A surface of loops and helices that mixes charged, polar and oily side chains poses an awkward problem: a binder must repay every polar group it takes away from water while still fitting closely. The surface here belonged to a ToxN/AbiQ family toxin from a type III toxin-antitoxin system, and the binder was a nanobody. All structures and outcomes below were computed, and none came from an assay.

Target sequence: MNALRIYRVTDHYIAFLHSRDSRVQFNKQTSRPYVGVVLHVGEFKYFVPMESPKPHHKKIKPGTHILKMDDGRLGLLGFNNMIPVRDDVLITFDIAEEPDADYSALLQKQAYFCNRNKSEIFGKAARTYYDVVNGKNKFLASISCDFKKLEKACKQFDLNR

Starting nanobody: QVQLQESGGGLVQAGGSLRLSCAASGSIARFQVMGWYRQAPGKQRELLASIQSGGYTNYADSVKDRFTISRDNAKNTVYLQINSLKPEDTAVYYCNSFRRRVLKEDEDYWGQGTQVTVSS

In silico complex, binder last:
């Protein structure tokens, strides 16, 4: 199985996707980390947004579309907000250069956790995609990115425009 | 708690240049990202440029060949060099700093802004 890594995505691409689907999360000035590649669909590669642990995460119930890493102590993976990303808009992330020591330590633990739990992560990504695209769960679809619409947008994106 | 103060704005003829400065009241070395935004009357605030702690920079397409962001951690200052100015660049320019925290609210600070006016 391929190793999972933490990436950032360019603001230009995220803004473009968000303009097509408001379920695409704001990029926070290229600071939002993504984990990938969690799913291949034809030519498309999917990346899932990762959240740092916050107090309100205690109220979030586990489910197919969310992975609470280490019972939420390491934050969340939100598969309902995963997006297709091209290589030309990915930014490699050097965890060792992160200036906040607590956040750097978190990122290292998150990367380790993801790579020890790849089967679950790939399974949740695949199940989320299948259920949303095939209409198997109307509630999940209502809170998820429109994956087919984003795939069309991904093909249309012009790096130089 | 960090306070941000922009300076360097003013009136400039089209084709001219300005160097905007954002002075912080404390260390900027711990912030993951610093950025410059602008807001023209009746428009939404737009991100122009950002610089990560590791030096990675990102630019909006509308400005990417004319604007340059840089940072000086020793002076706790972020700069935006804005060249080849056009009347449509007229706006209030804002500095922003962002620091993601573990188990705490993220820190997201804004300056008061500096006016840039480009005359034809």
């Amino acid at each position: 199985m391929n190793a999972l890594r933490i990436y950032r995505v360019t603001d230009h691409y995220i803004a473009f996707l968000h303009s097509r689907d408001s379920r695409v999360q704001f990029n926070k000035q290229t600071s939002r980390p993504y984990v990938g590649v969690v799913l291949h669909v034809g030519e498309f590669k999917y990346f899932v947004p990762m959240e740092s642990p916050k107090p309100h995460h205690k109220k979030i119930k586990p489910g197919t579309h969310i992975l609470k890493m280490d019972d939420g102590r390491l934050g969340l993976l939100g598969f309902n907000n995963m997006i297709p990303v091209r290589d030309d808009v990915l930014i490699t992330f050097d965890i060792a250069e992160e200036p906040d020591a607590d956040y750097s330590a978190l990122l290292q633990k998150q990367a380790y956790f993801c790579n020890r739990n790849k089967s679950e992560i790939f399974g949740k990504a695949a199940r989320t995609y299948y259920d949303v695209v095939n209409g198997k769960n109307k509630f999940l679809a209502s809170i998820s990115c429109d994956f087919k619409k984003l795939e069309k947008a991904c093909k249309q994106f012009d790096l130089n425009r | 708690q960090v306070q941000l103060q922009e300076s360097g704005g003013g009136l400039v003829q089209a084709g001219g240049s300005l160097r905007l400065s954002c002075a912080a009241s404390g260390s900027i070395a711990r912030f993951q990202v610093m950025g410059w935004y602008r807001q023209a009357p009746g428009k939404q605030r737009e991100l122009l440029a950002s610089i990560q702690s590791g030096g990675y920079t990102n630019y909006a397409d509308s400005v990417k060949d004319r604007f340059t962001i840089s940072r000086d951690n020793a002076k706790n200052t972020v700069y935006l060099q804005i060249n080849s100015l056009k009347p449509e660049d007229t706006a209030v320019y804002y500095c922003n700093s962002f620091r993601r925290r573990v188990l705490k609210e993220d820190e997201d600070y804004w300056g008061q802004g500096t006016q840039v006016t480009v005359s034809s």

Numbering runs sequentially along each chain, without an antibody scheme. The starting design, which had no reliable docked position, served as the first lead.

The first step made V102I and D106E in CDR3, which relative to the current lead were predicted to disfavor complex formation. Each substitution added one carbon without changing chemical character. Neither design docked convincingly, so contacts could not explain the difference.

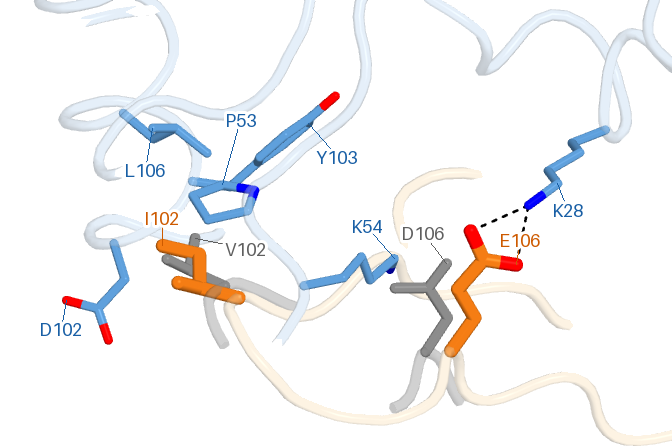
V102I and D106E near target Lys54, Pro53 and Leu106, with old side chains gray, new ones orange and target residues blue. Dashes in these pictures mark polar contacts in a single prediction; the discussion ignores those that don't recur across predictions.

The variant with G54T in CDR2 and R99L in CDR3 was expected to bind worse and was dropped. It restricted a flexible glycine position and removed a positive charge, but again there was no trustworthy complex to interpret.

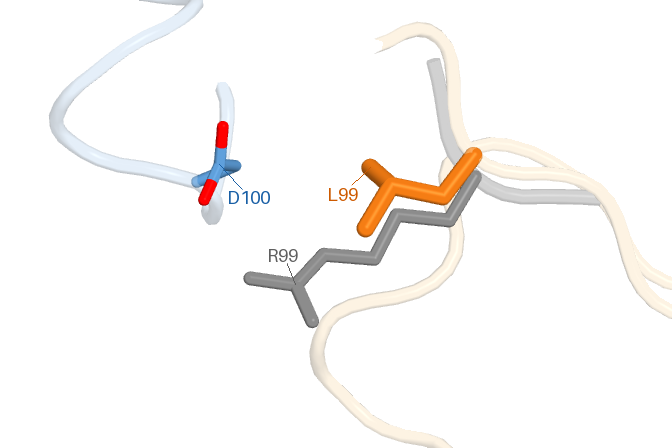
R99L beside target Asp100.

For the binder carrying Q52Y and S53A in CDR2, modelled association was favored over the current lead, and both were kept. A defined pose emerged, with the binder's Tyr52 hydrogen bonding to the backbone of target Gln29 and its Ala53 resting against target Pro99. A small nonpolar group suits a proline ring, though either substitution could have driven the gain.

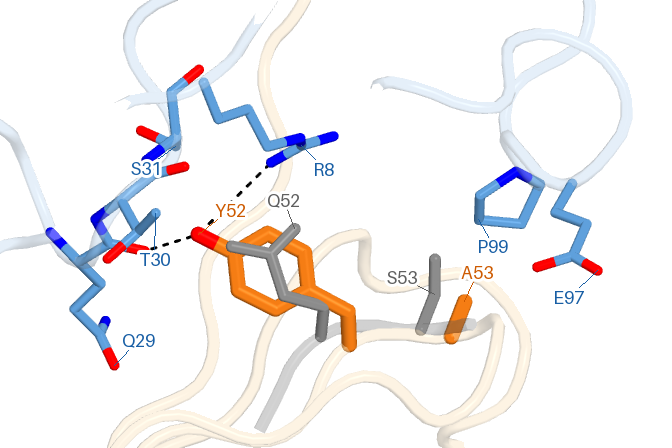
Q52Y and S53A with target Gln29, Thr30 and Pro99.

Under Y56A in CDR2 and N96T in CDR3, the predicted interface became neither stronger nor weaker, and the lead stood. Binder position 56 had no persistent contact either way, and threonine preserved the asparagine's hydrogen bond to target Gln29. The binder's Ser50 and Tyr52 lost their bonds to that glutamine, at no evident net cost.

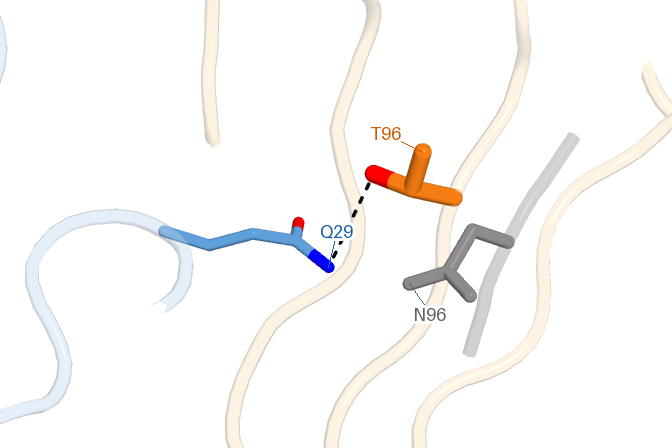
N96T next to target Gln29.

Relative to the current lead, N58K in CDR2 and L103D in CDR3 were predicted to favor complex formation greatly, and both were carried forward. The binder's Asn58 had only grazed target Asp11, whereas the longer, positive lysine formed a salt bridge with it and a hydrogen bond to target Thr30. Binder residue 103 stopped leaning on target Pro53 but kept their backbone hydrogen bond. The binder also gained contacts from Gln44 to target Ser19 and from Glu105 to target His56, while releasing target Glu98 and Pro99. The new charge pair was a plausible contributor, but was not tested alone.

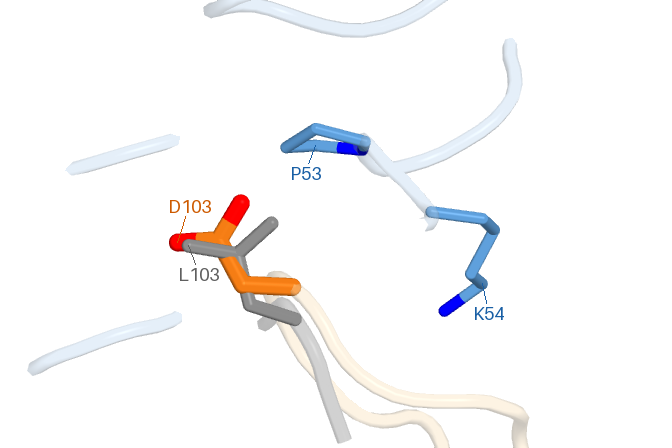
L103D beside target Pro53 and Lys54.

The variant with Y52Q and D103S was expected to bind far worse and was discarded. The binder's Tyr52 and Asp103 had bonded to the backbones of target Gln29 and Pro53, and the model now lost its defined pose. Serine could in principle make the same main-chain bond, so the missing ring or charge may have mattered.

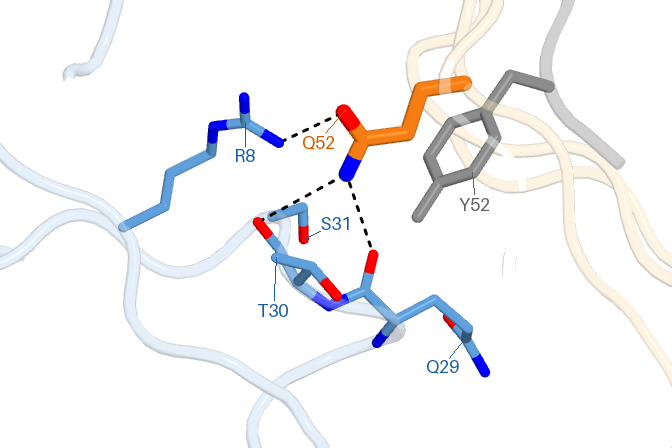
Y52Q near target Arg8, Gln29, Thr30 and Ser31.

For the binder carrying E105Y and D106Q in CDR3, modelled association was strongly disfavored, and the lead was retained. The binder's Glu105 had hydrogen bonded to target His56, and its Asp106 had paired with target Lys54. With both acids neutralized, no reliable pose remained, suggesting that this basic patch needed negative partners.

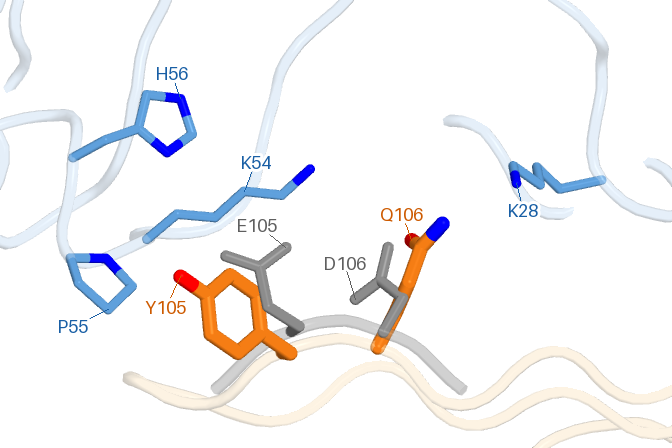
E105Y and D106Q near target Lys54, Pro55 and His56.

Under V33H in CDR1 and F98H in CDR3, the predicted interface became much weaker, and neither was kept. The binder's Val33 had lain against target Gln29, and its Phe98 against target Lys28 and Ser31. The variant had no dependable pose, perhaps because polar imidazoles were poor replacements for hydrocarbon against those side chains.

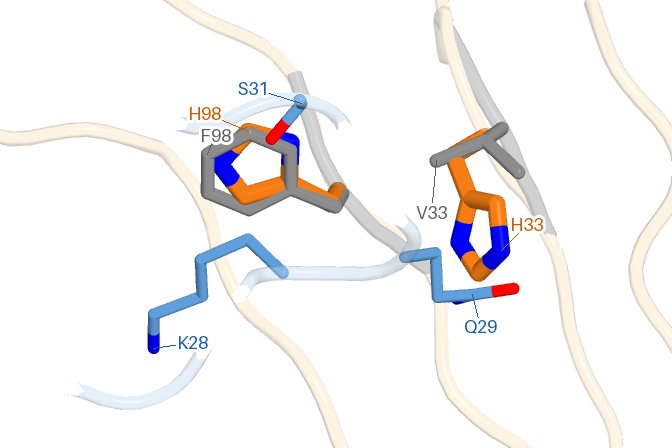
F98H and V33H laid onto the earlier design's pose, with target Lys28, Gln29 and Ser31.

Relative to the current lead, Q32N and V33Y in CDR1 were predicted to disfavor complex formation severely, and were set aside. Docking again became uncertain. The binder's Gln32 had merely brushed target Ser31 and Glu98, so I would suspect the bulky, hydroxyl-bearing tyrosine that replaced valine against target Gln29.

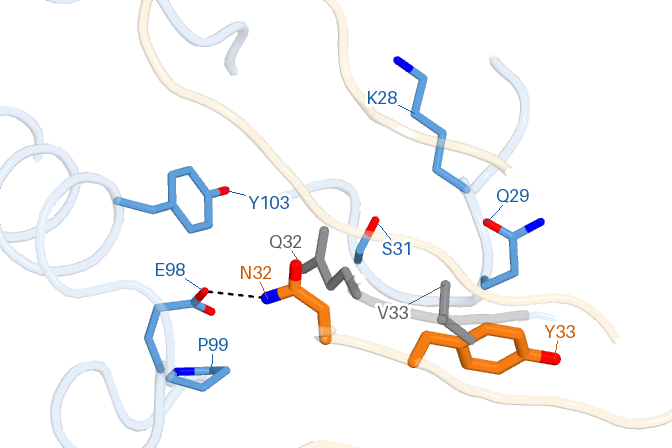
Q32N and V33Y near target Gln29, Ser31 and Glu98.

The variant with Y52F and K58N in CDR2 was expected to bind worse and was dropped. Lacking the hydroxyl, the binder's Phe52 gave up the bond to target Gln29 and settled against target Arg8 and Thr30. Its Asn58 hydrogen bonded to target Asp11 and Thr30 but could not supply a salt bridge. Contacts with target Ser19 and His56 also disappeared, and new ones to Glu98 and Gln29 apparently did not compensate.

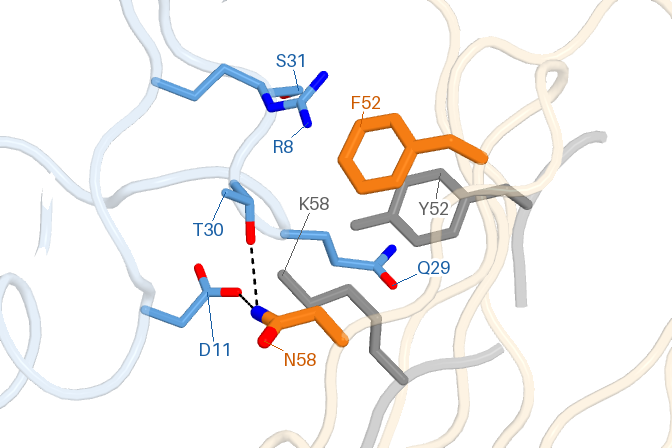
Y52F and K58N with target Arg8, Asp11, Gln29 and Thr30.

For the binder carrying K58Y in CDR2 and K104V in CDR3, modelled association was disfavored, leaving the lead unchanged. The binder's Val104 retained the backbone bond to target Lys54. Its Tyr58 simply lay against target Asp11, without the salt bridge or the bond to target Thr30, which again pointed to the value of a positive charge there.

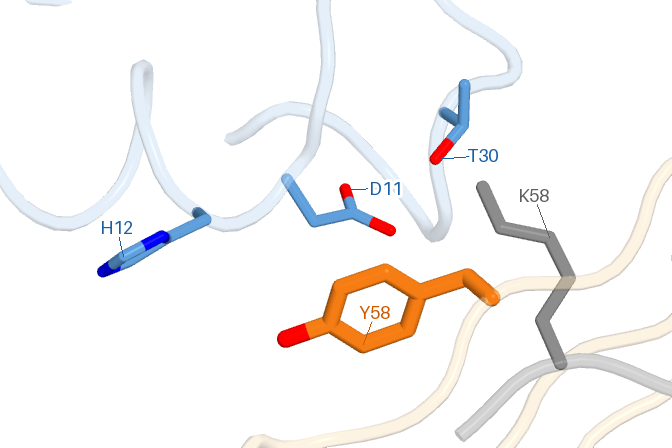
K58Y near target Asp11, His12 and Thr30.

Under F98K and E105P in CDR3, the predicted interface became far weaker, and the pair was rejected. No credible pose survived. Lysine would put like charge where the binder's ring had met target Lys28, while proline would constrain the loop and remove the acid that had bonded to target His56. Either could have been responsible.

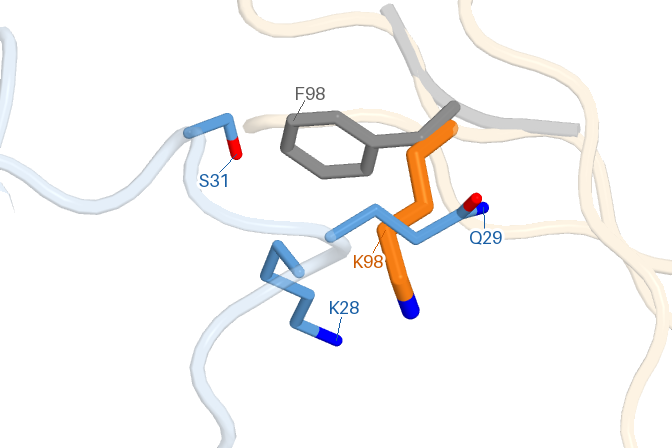
F98K laid onto the earlier design's pose, with target Lys28, Gln29 and Ser31.

Relative to the current lead, M34S in CDR1 and D108W in CDR3 were predicted to disfavor complex formation markedly, and were not kept. Binder residue 34 remained in slight contact with target Gln29. Tryptophan lay across target Lys28 and Gln29, replacing the aspartate's salt bridge to Lys28, and the binder's framework lost contacts with target Asp11 and Ser19. Bulk seemed a poor exchange for charge, although removing the usually buried methionine may also have unsettled the nanobody.

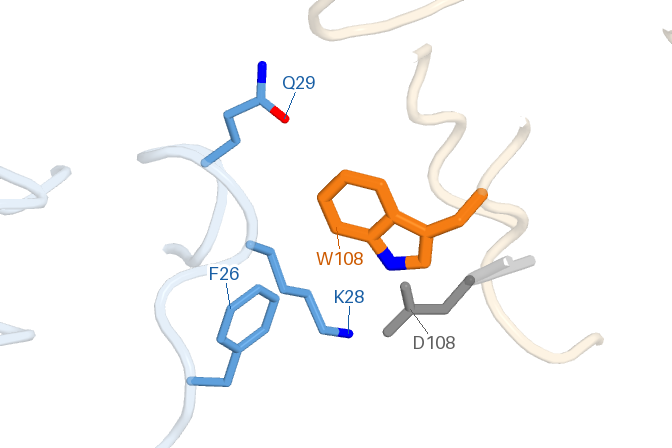
D108W with target Phe26, Lys28 and Gln29.

The variant with V33T and D108Y was expected to bind much worse and was discarded. It had no well-defined pose. Threonine kept valine's shape but brought a hydroxyl to the contact with target Gln29, and tyrosine, like tryptophan, could not offer target Lys28 a countercharge.

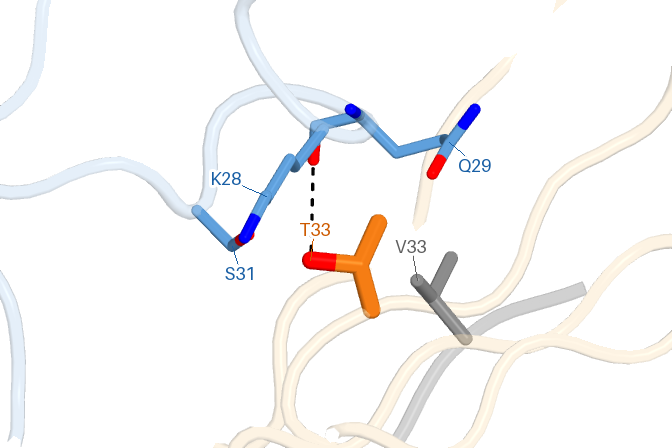
V33T near target Lys28, Gln29 and Ser31.

For the binder carrying Y52W and D103L, modelled association was heavily disfavored, and the lead held. Leucine kept the backbone bond to target Pro53 and restored side-chain contact with it. Tryptophan lost the tyrosine's bond and only skimmed target Arg8, Gln29 and Thr30. Bonds from the binder's Lys58 to target Thr30 and its Arg100 to the target Ser31 backbone vanished too, hinting that the larger ring disturbed the fit along this loop.

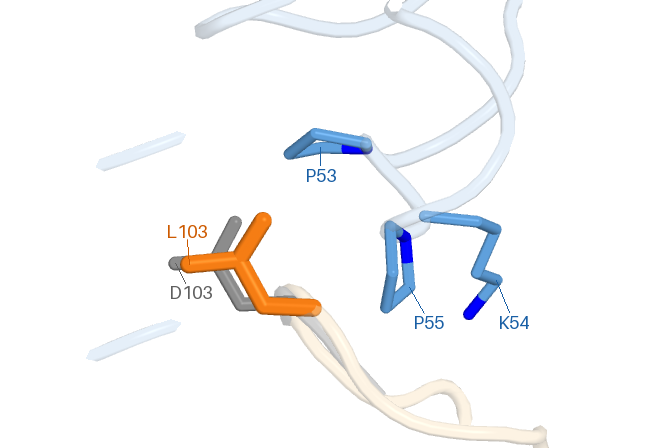
D103L beside target Pro53, Lys54 and Pro55.

Under F98Y and V102I in CDR3, the predicted interface became stronger, and both were kept. The binder's Tyr98 stayed against target Lys28 but left Ser31. Its Ile102 held target Pro53 and Leu106, as valine had, and exchanged target Tyr103 for Asp102. The binder's Gly35, Tyr37 and Asn96 gained hydrogen bonds to target Gln29, while its Tyr52 lost its own and Lys58 released target Thr30. A like-charge approach between the binder's Arg100 and target Arg32 also disappeared. These conservative changes seemed to reseat the interface, and V102I had earlier belonged to a losing pair, so neither could be credited alone.

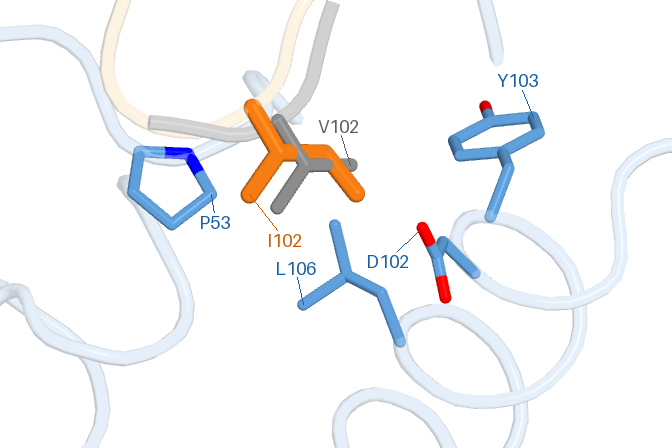
V102I among target Pro53, Asp102, Tyr103 and Leu106.

That design was the best overall, with a confidently modelled interface and far better predicted binding than the start. It carried Q52Y, S53A, N58K, F98Y, V102I and L103D.

Final nanobody: QVQLQESGGGLVQAGGSLRLSCAASGSIARFQVMGWYRQAPGKQRELLASIYAGGYTKYADSVKDRFTISRDNAKNTVYLQINSLKPEDTAVYYCNSYRRRIDKEDEDYWGQGTQVTVSS

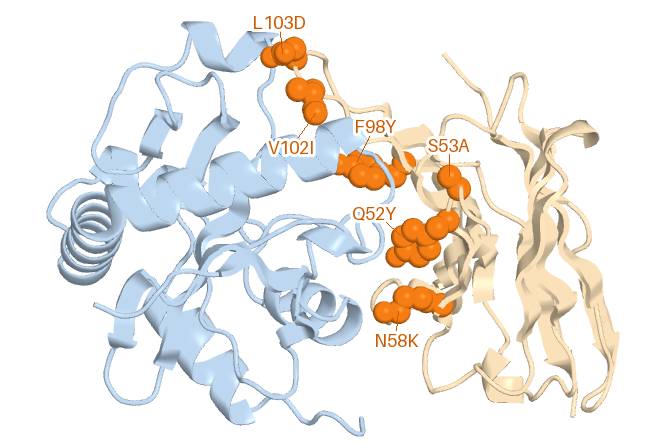
The whole final complex, with the target pale blue, the binder pale orange and side chains that differ from the start as orange spheres.

Taken together, the predictions favored a binder that enclosed target Gln29, with hydrogen bonds from Gly35, Tyr37, Ser50 and Asn96 and nonpolar contact from Val33 and Leu47. They favored a CDR3 whose main chain, at positions 101, 103 and 104, bonded to target Pro53 and Lys54. That loop also needed an uncharged aromatic ring at 98 against target Lys28, Arg100 bonding to target Ser31 and Tyr103, and a branched hydrocarbon at 102 against target Pro53 and Leu106. Acids at binder positions 105, 106 and 108 complemented target His56, Lys54 and Lys28. Tyr52, Lys58 and Asp103 accompanied the better designs, though the first two were not among the final model's main contacts.

The predictions argued against neutralizing those acids, placing polar or bulky groups at binder position 33, histidine or lysine at 98, and tryptophan at 52. Because every step changed two residues, these preferences remain inferences from pairs.